The target is a DUF4926 domain-containing protein from Spirochaetia, possibly a single domain of it, and the binder is an antibody Fv. All structures and effects on binding described here are a prediction model's estimates, not measurements.

Target sequence: MALQPGDEKTLNRPTFLHEGVFVIQGTLVRVVEVADGGDEVVVEYTDKEGFPHYIKGIRPEELK

Starting design, numbered sequentially along each chain: VH: EVQLVESGGGLVQPGGSLRLSCAASGFTSDDYEMSWVRQAPGKGLEWVASIASNDGTTDYADSVKGRFTISADTSKNTAYLQMNSLRAEDTAVYYCARADQGPPDKLLWGQGTLVTVSS VL: DIQMTQSPSSLSASVGDRVTITCRASQDIRDELAWYQQKPGKAPKLLIYSADSLQSGVPSRFSGSGSGTDFTLTISSLQPEDFATYYCQQLKSNPRTFGQGTKVEIK

Predicted structure:
Amino acid sequence: MALQPGDEKTLNRPTFLHEGVFVIQGTLVRVVEVADGGDEVVVEYTDKEGFPHYIKGIRPEELK
Amino acid sequence: EVQLVESGGGLVQPGGSLRLSCAASGFTSDDYEMSWVRQAPGKGLEWVASIASNDGTTDYADSVKGRFTISADTSKNTAYLQMNSLRAEDTAVYYCARADQGPPDKLLWGQGTLVTVSS
Amino acid sequence: DIQMTQSPSSLSASVGDRVTITCRASQDIRDELAWYQQKPGKAPKLLIYSADSLQSGVPSRFSGSGSGTDFTLTISSLQPEDFATYYCQQLKSNPRTFGQGTKVEIK
Repeated sequence: MALQPGDEKTLNRPTFLHEGVFVIQGTLVRVVEVADGGDEVVVEYTDKEGFPHYIKGIRPEELK
Repeated sequence: EVQLVESGGGLVQPGGSLRLSCAASGFTSDDYEMSWVRQAPGKGLEWVASIASNDGTTDYADSVKGRFTISADTSKNTAYLQMNSLRAEDTAVYYCARADQGPPDKLLWGQGTLVTVSS
Repeated sequence: DIQMTQSPSSLSASVGDRVTITCRASQDIRDELAWYQQKPGKAPKLLIYSADSLQSGVPSRFSGSGSGTDFTLTISSLQPEDFATYYCQQLKSNPRTFGQGTKVEIK
């Protein structure tokens, strides 16, 4: 199924750093934008202090 | 303040087993990854295994697959590395590391525990 | 698996020197590379993440650059506390492999 804005998914890739914040394998994210060509999406997650973070360049196979 | 304390290292004969523990203390997040990184004497760092708290996903370096098992008890903020069928090349200082999802200062390393595999 | 190759394996330098260490990945890892500093008997310390982002509390004389397969750590003016071993690590995929390390020694 093609990803759409508003989809809620779980990260399925190794833990990584994004803008000084660790994003843990299995983090719940929400798709907020589908990039041109459909190969990549922007996802949002909210850290424990309540701040949203936007991660570009997430490929569909990195979500489950 | 959160700290990591490794334990369980020691001298063991080839073919033997050890279980390492990595206890986190202080404030902790429910969203974290625990990992083990080892360093043989005079050598570089080698990633060994990791476990994610959110979905329990584990992964291993090829050099330890089938012999080592990483696990976590999230209620105790502790990760374990069960090491079976130990070989001389497993001799190393074993560091645990913890990455918490949150503020940028959430990467913690323990001071390491020495495992020596020798006759 | 992604192999990480550091160059040089060791170097001798004087305080005040500009030091450059390179790391090459066997596959495209985009910017998913970290640099660590390790002193004898101590755990590694994160310096750089995402190839070029300076970790909080790390002096500005450290900088990182590169993307894809070729990465560089630069120390613009070496200080006495910078004599250590430096490692790169790729974070794109498991196993999250390290380079072999670069030992920076006093000339």

Heavy-chain CDR-H2 lies along target Q25, G26 and T27, while CDR-H3 covers target G20, F22 and I24. In CDR-H1, heavy-chain E33 hydrogen bonds to target T15 and heavy-chain S29 rests against target K48. Light-chain CDR-L3 meets target R13, P14 and T15, and light-chain R30 and E32 form salt bridges with target E40 and R13, respectively. From the framework, light-chain Y49 reaches target L17, E19 and G20.

## Variant 1: three loops

Heavy-chain A52I is combined with light-chain S50L/R96E. The original alanine contacts target Q25, the serine grazes target L17, and the arginine lies against target P14 while bonding to the T15 backbone. Predicted affinity falls steeply. The model cannot place the binder reliably, so no single mutation can be blamed, though crowding by isoleucine and the charge reversal are both plausible causes.

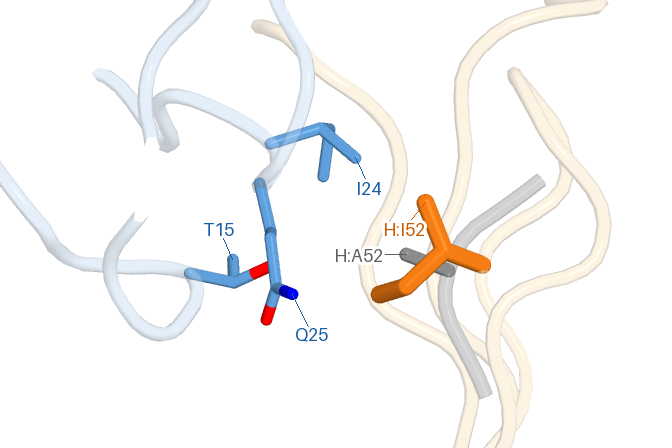
Heavy-chain A52I near target T15, I24 and Q25, with the old side chain gray, the new one orange and target residues blue. Here and below, any dashes link polar atoms that lie close in one sampled model; the text counts only contacts that most of the models share.

## Variant 2: heavy-chain 32

Heavy-chain Y32S removes a ring that only brushes target I24. The prediction is essentially unchanged, and the starting design stays. Serine is just as marginal a contact, suggesting that the ring contributes little.

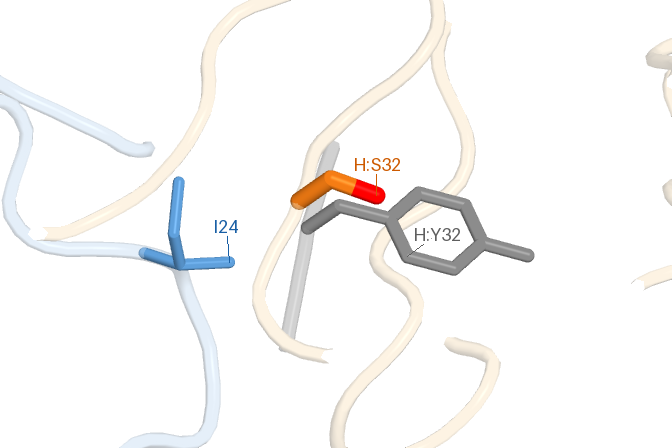
Heavy-chain Y32S beside target I24.

## Variant 3: proline at heavy-chain 29

Heavy-chain S29P replaces the serine resting on target K48. It comes out level with the start and is not kept. The proline backbone hydrogen bonds to that lysine and a few contacts appear elsewhere, apparently without net benefit.

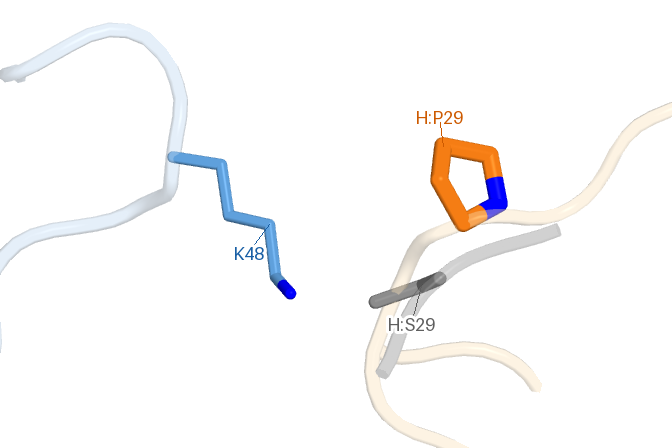
Heavy-chain S29P beside target K48.

## Variant 4: arginine at heavy-chain 29

Heavy-chain S29R puts a long, positive side chain in place of the same serine next to target K48. Predicted affinity rises, making this the running best. The arginine forms a salt bridge with target E49, a charge pairing that probably explains the gain.

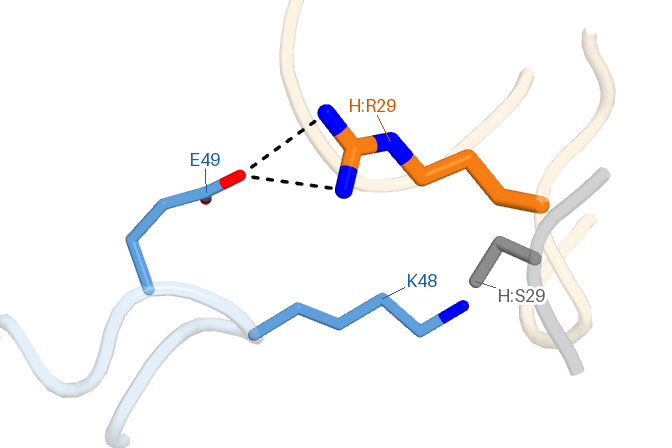
Heavy-chain S29R with target K48 and E49.

## Variant 5: heavy-chain 105

Heavy-chain D105N neutralizes an aspartate lying against target G20, V21 and F22. The calculation shows no clear preference, so the running best stands. The similarly shaped asparagine still contacts target G20 and F22, and charge seems to matter little on this uncharged patch.

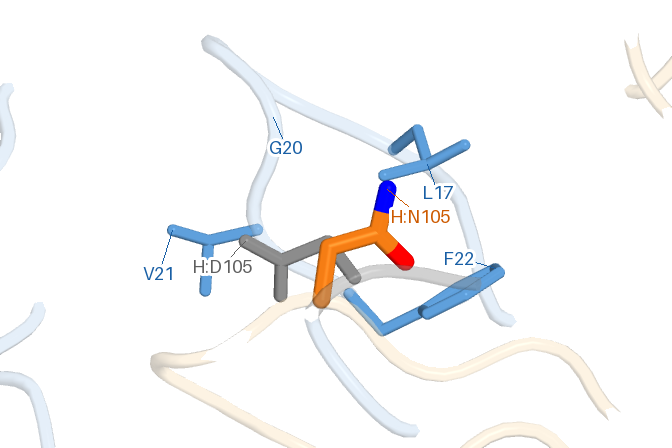
Heavy-chain D105N with target L17, G20, V21 and F22.

## Variant 6: light-chain 32

Light-chain E32Y replaces a glutamate that pairs with target R13 but also sits near the negative target E62. The predicted effect is strongly positive, and the mutation is carried forward. Tyrosine lies against both residues and hydrogen bonds to each. It likely helps by relieving repulsion while offering a broad, neutral surface that suits either charge.

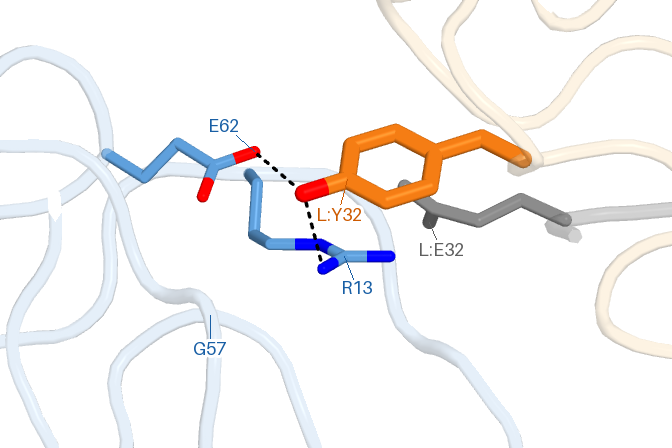
Light-chain E32Y with target R13, G57 and E62.

## Variant 7: CDR-H2 and CDR-H3

Heavy-chain A52S/N54Q/D105N changes the alanine on target Q25, the asparagine on target I24, G26 and T27, and the aspartate along target G20 to F22. The combination comes out ahead in the prediction and becomes the running best. Serine bonds to the target Q25 backbone, glutamine keeps the target T27 hydrogen bond and adds packing there, and the new asparagine bonds to the backbones of target G20 and F22. Since D105N alone was neutral earlier, the CDR-H2 pair may matter more, but neither of its mutations is isolated.

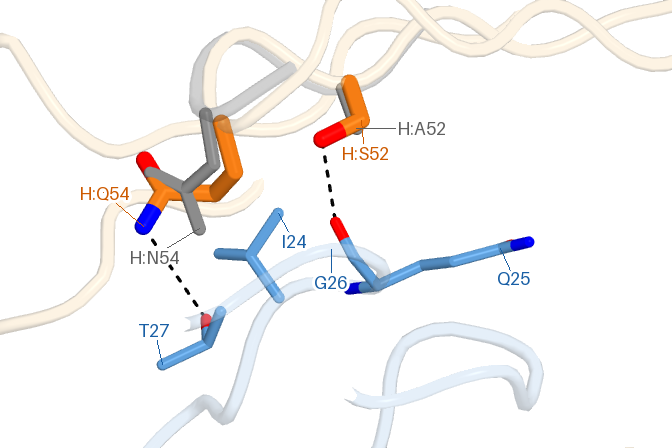
Heavy-chain A52S/N54Q along target I24 to T27.

## Variant 8: heavy-chain 31

Heavy-chain D31W replaces an aspartate that forms a salt bridge with target K48. By the model, this variant is less likely to bind, and it is set aside. Tryptophan spreads over target Y45, D47 and K48, but in this background the packing apparently does not repay the lost charge pair.

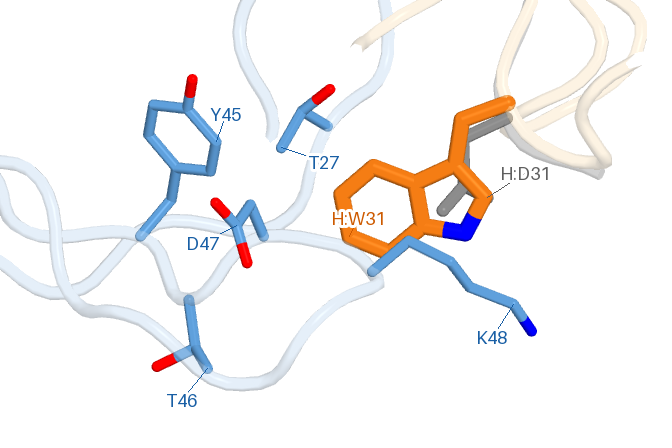
Heavy-chain D31W with target T27 and Y45 to K48.

## Variant 9: the heavy-chain loops

Heavy-chain E33M/Q54H/A99Y alters the glutamate bonded to target T15, the glutamine bonded to target T27 and the alanine against target F22. It is heavily disfavored by the calculation, and no dependable binding geometry emerges. Disturbed hydrogen bonds or the bulk of tyrosine could each be responsible.

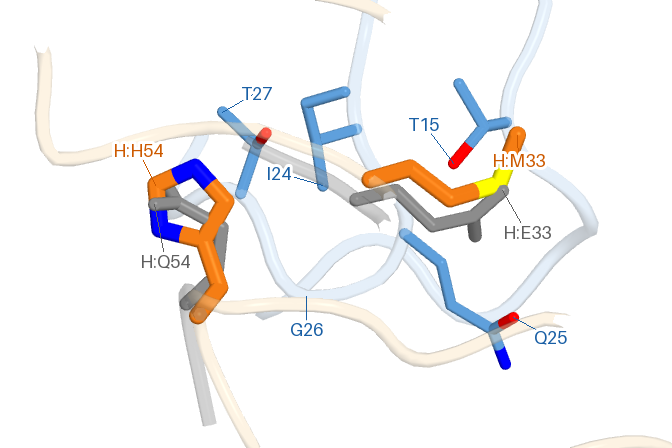
Heavy-chain E33M/Q54H with target T15 and I24 to T27.

## Variant 10: CDR-H1 and CDR-L3

Heavy-chain R29T/E33Y comes with light-chain K92L. Beforehand, the arginine pairs with target E49, the glutamate bonds to target T15, and the lysine skims target P14. The variant finishes far behind in the prediction, with its placement on the target uncertain. Like variant 9, it replaces heavy-chain E33, which casts suspicion on that change without proving it responsible.

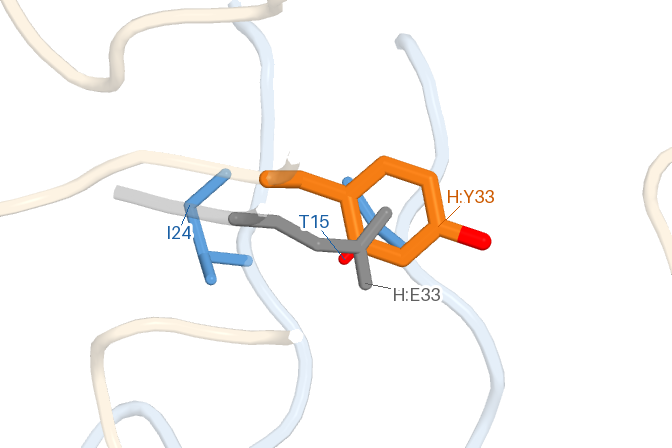
Heavy-chain E33Y near target T15 and I24.

## Variant 11: heavy-chain 100

Heavy-chain D100G removes a side chain that hardly reaches target F22. The predicted effect is negative. Glycine makes equally little contact, but its neighbors rearrange: heavy-chain Q101 trades hydrogen bonds to target I24 and T27 for one to the F22 backbone, and heavy-chain N105 loses its own bond there. The aspartate may help hold the loop in a shape that flexible glycine does not maintain.

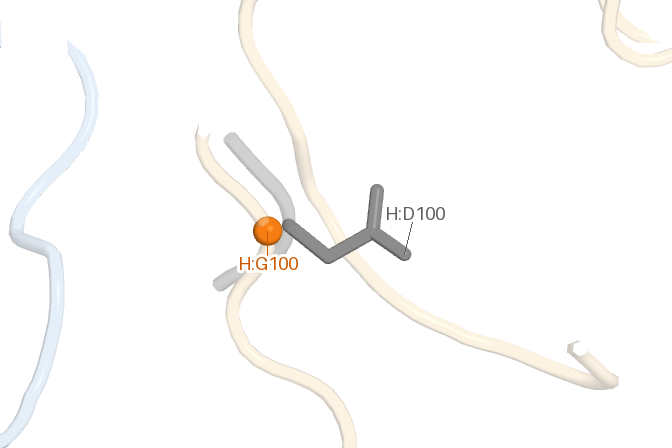
Heavy-chain D100G, with no target residue near enough to draw.

## Variant 12: heavy-chain 29 and 31, light-chain 91

Heavy-chain R29S/D31W is joined by light-chain L91D. The old heavy-chain residues form salt bridges with target E49 and K48, while the leucine sits loosely by target R13 to T15. The calculation favors this set, and all three mutations enter the running best.

Light-chain D91 gains a salt bridge and a backbone hydrogen bond to target R13. Heavy-chain W31 covers target T27, D47 and K48, heavy-chain S29 makes little contact, and heavy-chain Q101 moves from target I24 and T27 to D47 and K48. Because D31W alone was disfavored, the gain may come from the new charge pair, or from serine giving tryptophan room.

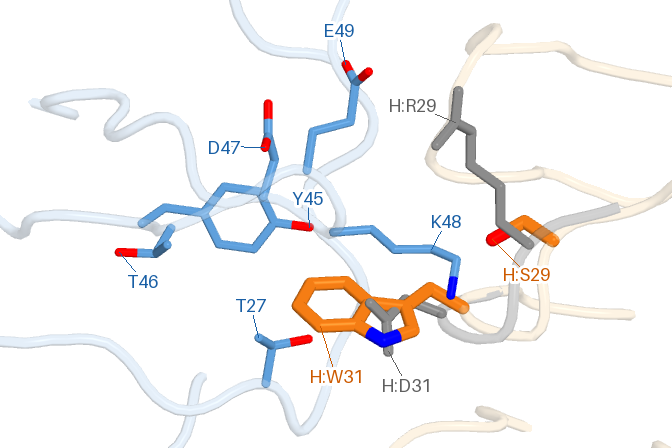
Heavy-chain R29S/D31W with target T27 and Y45 to E49.

## Variant 13: light-chain 94

Light-chain N94L makes a polar residue on target P14 hydrophobic. Predicted affinity drops sharply. Leucine still touches the proline, but heavy-chain D30 loses its salt bridge with target K48 and heavy-chain Q54 its bond to target T27. The local contact does not explain the result, though these distant losses suggest that the whole binder shifts.

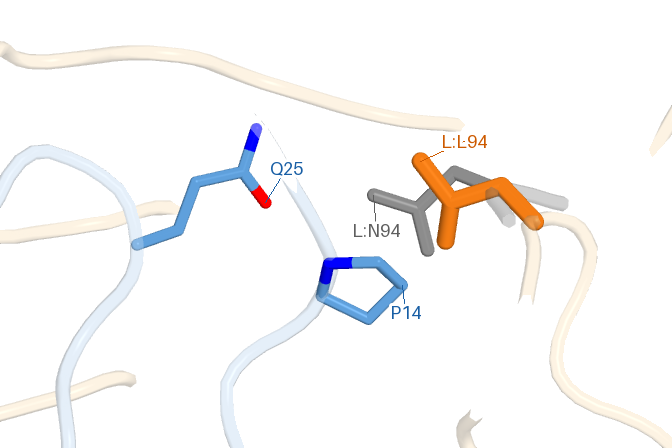
Light-chain N94L near target P14 and Q25.

## Variant 14: heavy-chain 55

Heavy-chain D55T puts a beta-branched residue where aspartate meets target G26. The model makes this variant much less likely to bind. Threonine scarcely reaches the glycine, and heavy-chain Q54 loses its packing on target I24 and G26 and its bond to T27. The aspartate probably helps seat CDR-H2.

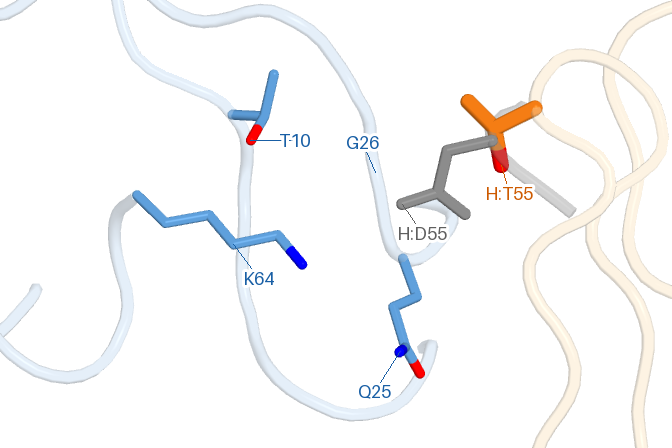
Heavy-chain D55T with target T10, Q25, G26 and K64.

## Variant 15: light-chain 96

Light-chain R96W exchanges the arginine on target P14 for a broad aromatic ring. The predicted effect is strongly negative. Tryptophan keeps the proline contact, but target E62 loses its salt bridge with light-chain R30 and its hydrogen bond with light-chain Y32. The rigid ring may tilt the light chain out of position.

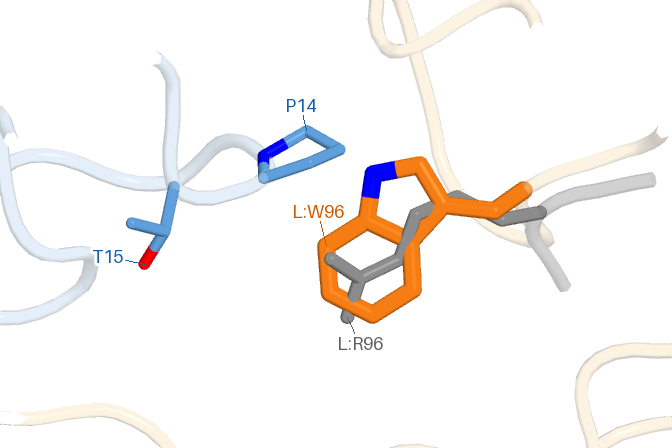
Light-chain R96W beside target P14 and T15.

## Variant 16: light-chain 49

Light-chain Y49K replaces the framework tyrosine that leans on target L17 and bonds to the G20 backbone. It trails the running best by a wide margin in the prediction. Lysine still contacts target L17 but bonds to the T15 backbone instead, and heavy-chain D30, W31 and E33 each lose a contact. Redirecting that bond seems to unsettle the wider interface.

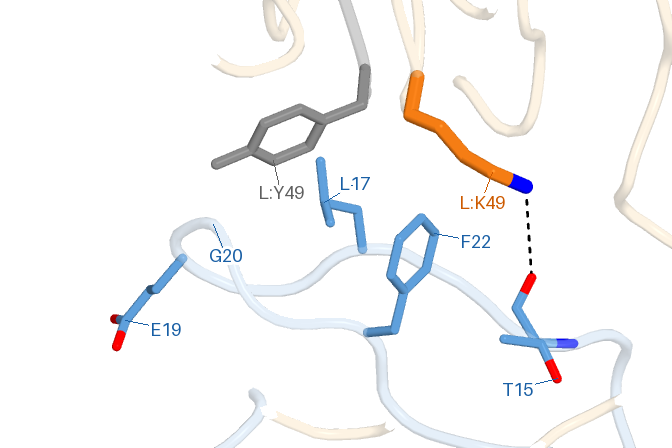
Light-chain Y49K with target T15, L17, E19, G20 and F22.

## Variant 17: heavy-chain 33

Heavy-chain E33S shortens the glutamate that touches and hydrogen bonds to target T15. Predicted affinity falls. Serine keeps the contact without the bond, probably for lack of reach. A useful bond here also fits variants 9 and 10.

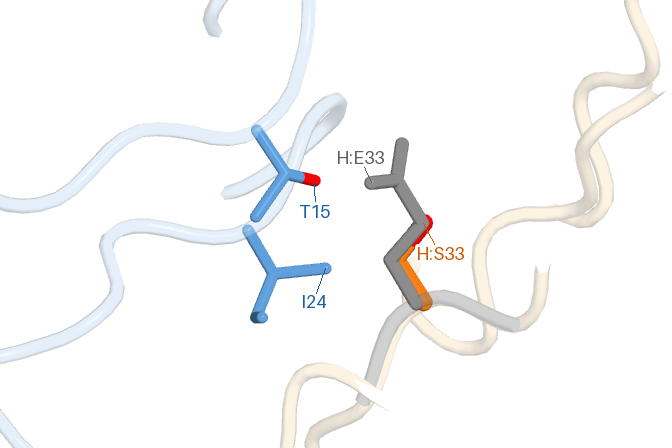
Heavy-chain E33S near target T15 and I24.

## Variant 18: heavy-chain 54 and 106, light-chain 32

Heavy-chain Q54N/K106Q is paired with light-chain Y32E. The outgoing glutamine contacts target I24, G26 and T27, the lysine grazes target F22, and the tyrosine lies across target R13 and E62. The variant comes out behind in the prediction. Heavy-chain N54 keeps the target T27 bond but not the packing there, heavy-chain Q106 stays peripheral, and light-chain E32 again pairs with target R13 close to E62. Renewed repulsion would agree with variant 6, although the three effects cannot be separated.

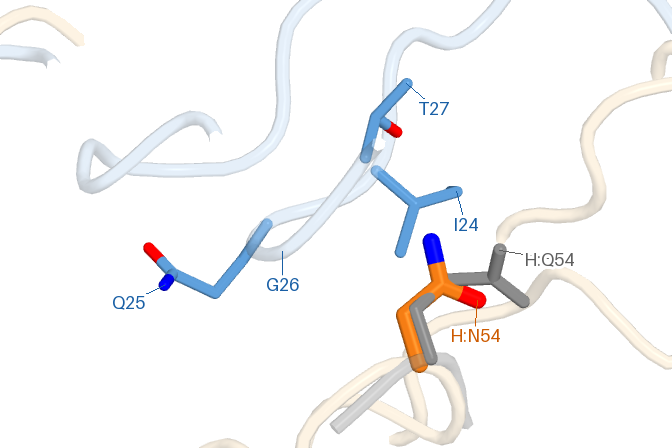
Heavy-chain Q54N along target I24 to T27.

## The resulting design

The overall best is variant 12, which is far ahead of the start in the prediction and has a confidently modelled interface. It carries heavy-chain D31W/A52S/N54Q/D105N and light-chain E32Y/L91D, with heavy-chain position 29 back at serine.

Final sequence: VH: EVQLVESGGGLVQPGGSLRLSCAASGFTSDWYEMSWVRQAPGKGLEWVASISSQDGTTDYADSVKGRFTISADTSKNTAYLQMNSLRAEDTAVYYCARADQGPPNKLLWGQGTLVTVSS VL: DIQMTQSPSSLSASVGDRVTITCRASQDIRDYLAWYQQKPGKAPKLLIYSADSLQSGVPSRFSGSGSGTDFTLTISSLQPEDFATYYCQQDKSNPRTFGQGTKVEIK

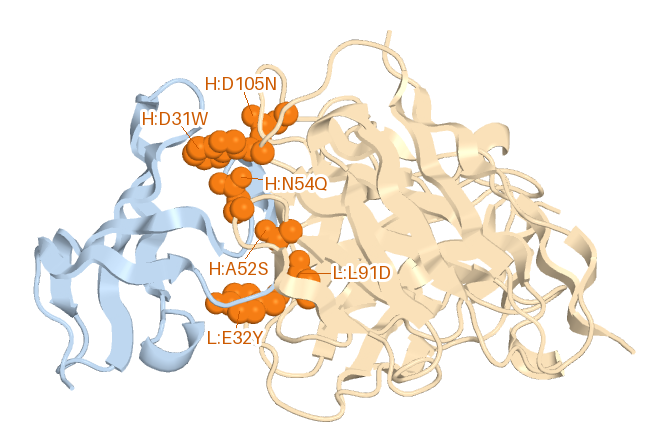
The final complex, with the target pale blue, the binder pale orange and side chains that differ from the start as orange spheres.

## What this target wants

The predictions most clearly favor tyrosine at light-chain 32, a neutral aromatic spanning target R13 and E62. An acidic partner for target R13 appears better placed at light-chain 91, while light-chain R30 pairs with target E40 and E62.

Along target I24 to T27, the favored arrangement is polar: heavy-chain S52 and Q54 supply hydrogen bonds, with D55 beside them. Target T15 is best served by the reach of heavy-chain E33, and target F22 by packing from heavy-chain A99, N105 and L107. Near target K48, heavy-chain D30 provides the opposite charge. Heavy-chain W31 is supported only together with heavy-chain S29 and light-chain D91.

The predictions argue against lysine at light-chain 49, leucine at light-chain 94, tryptophan at light-chain 96, serine at heavy-chain 33, threonine at heavy-chain 55 and glycine at heavy-chain 100. Several of the original residues at these sites make only modest contact, yet the model favors keeping them, probably because they position the rest of the interface.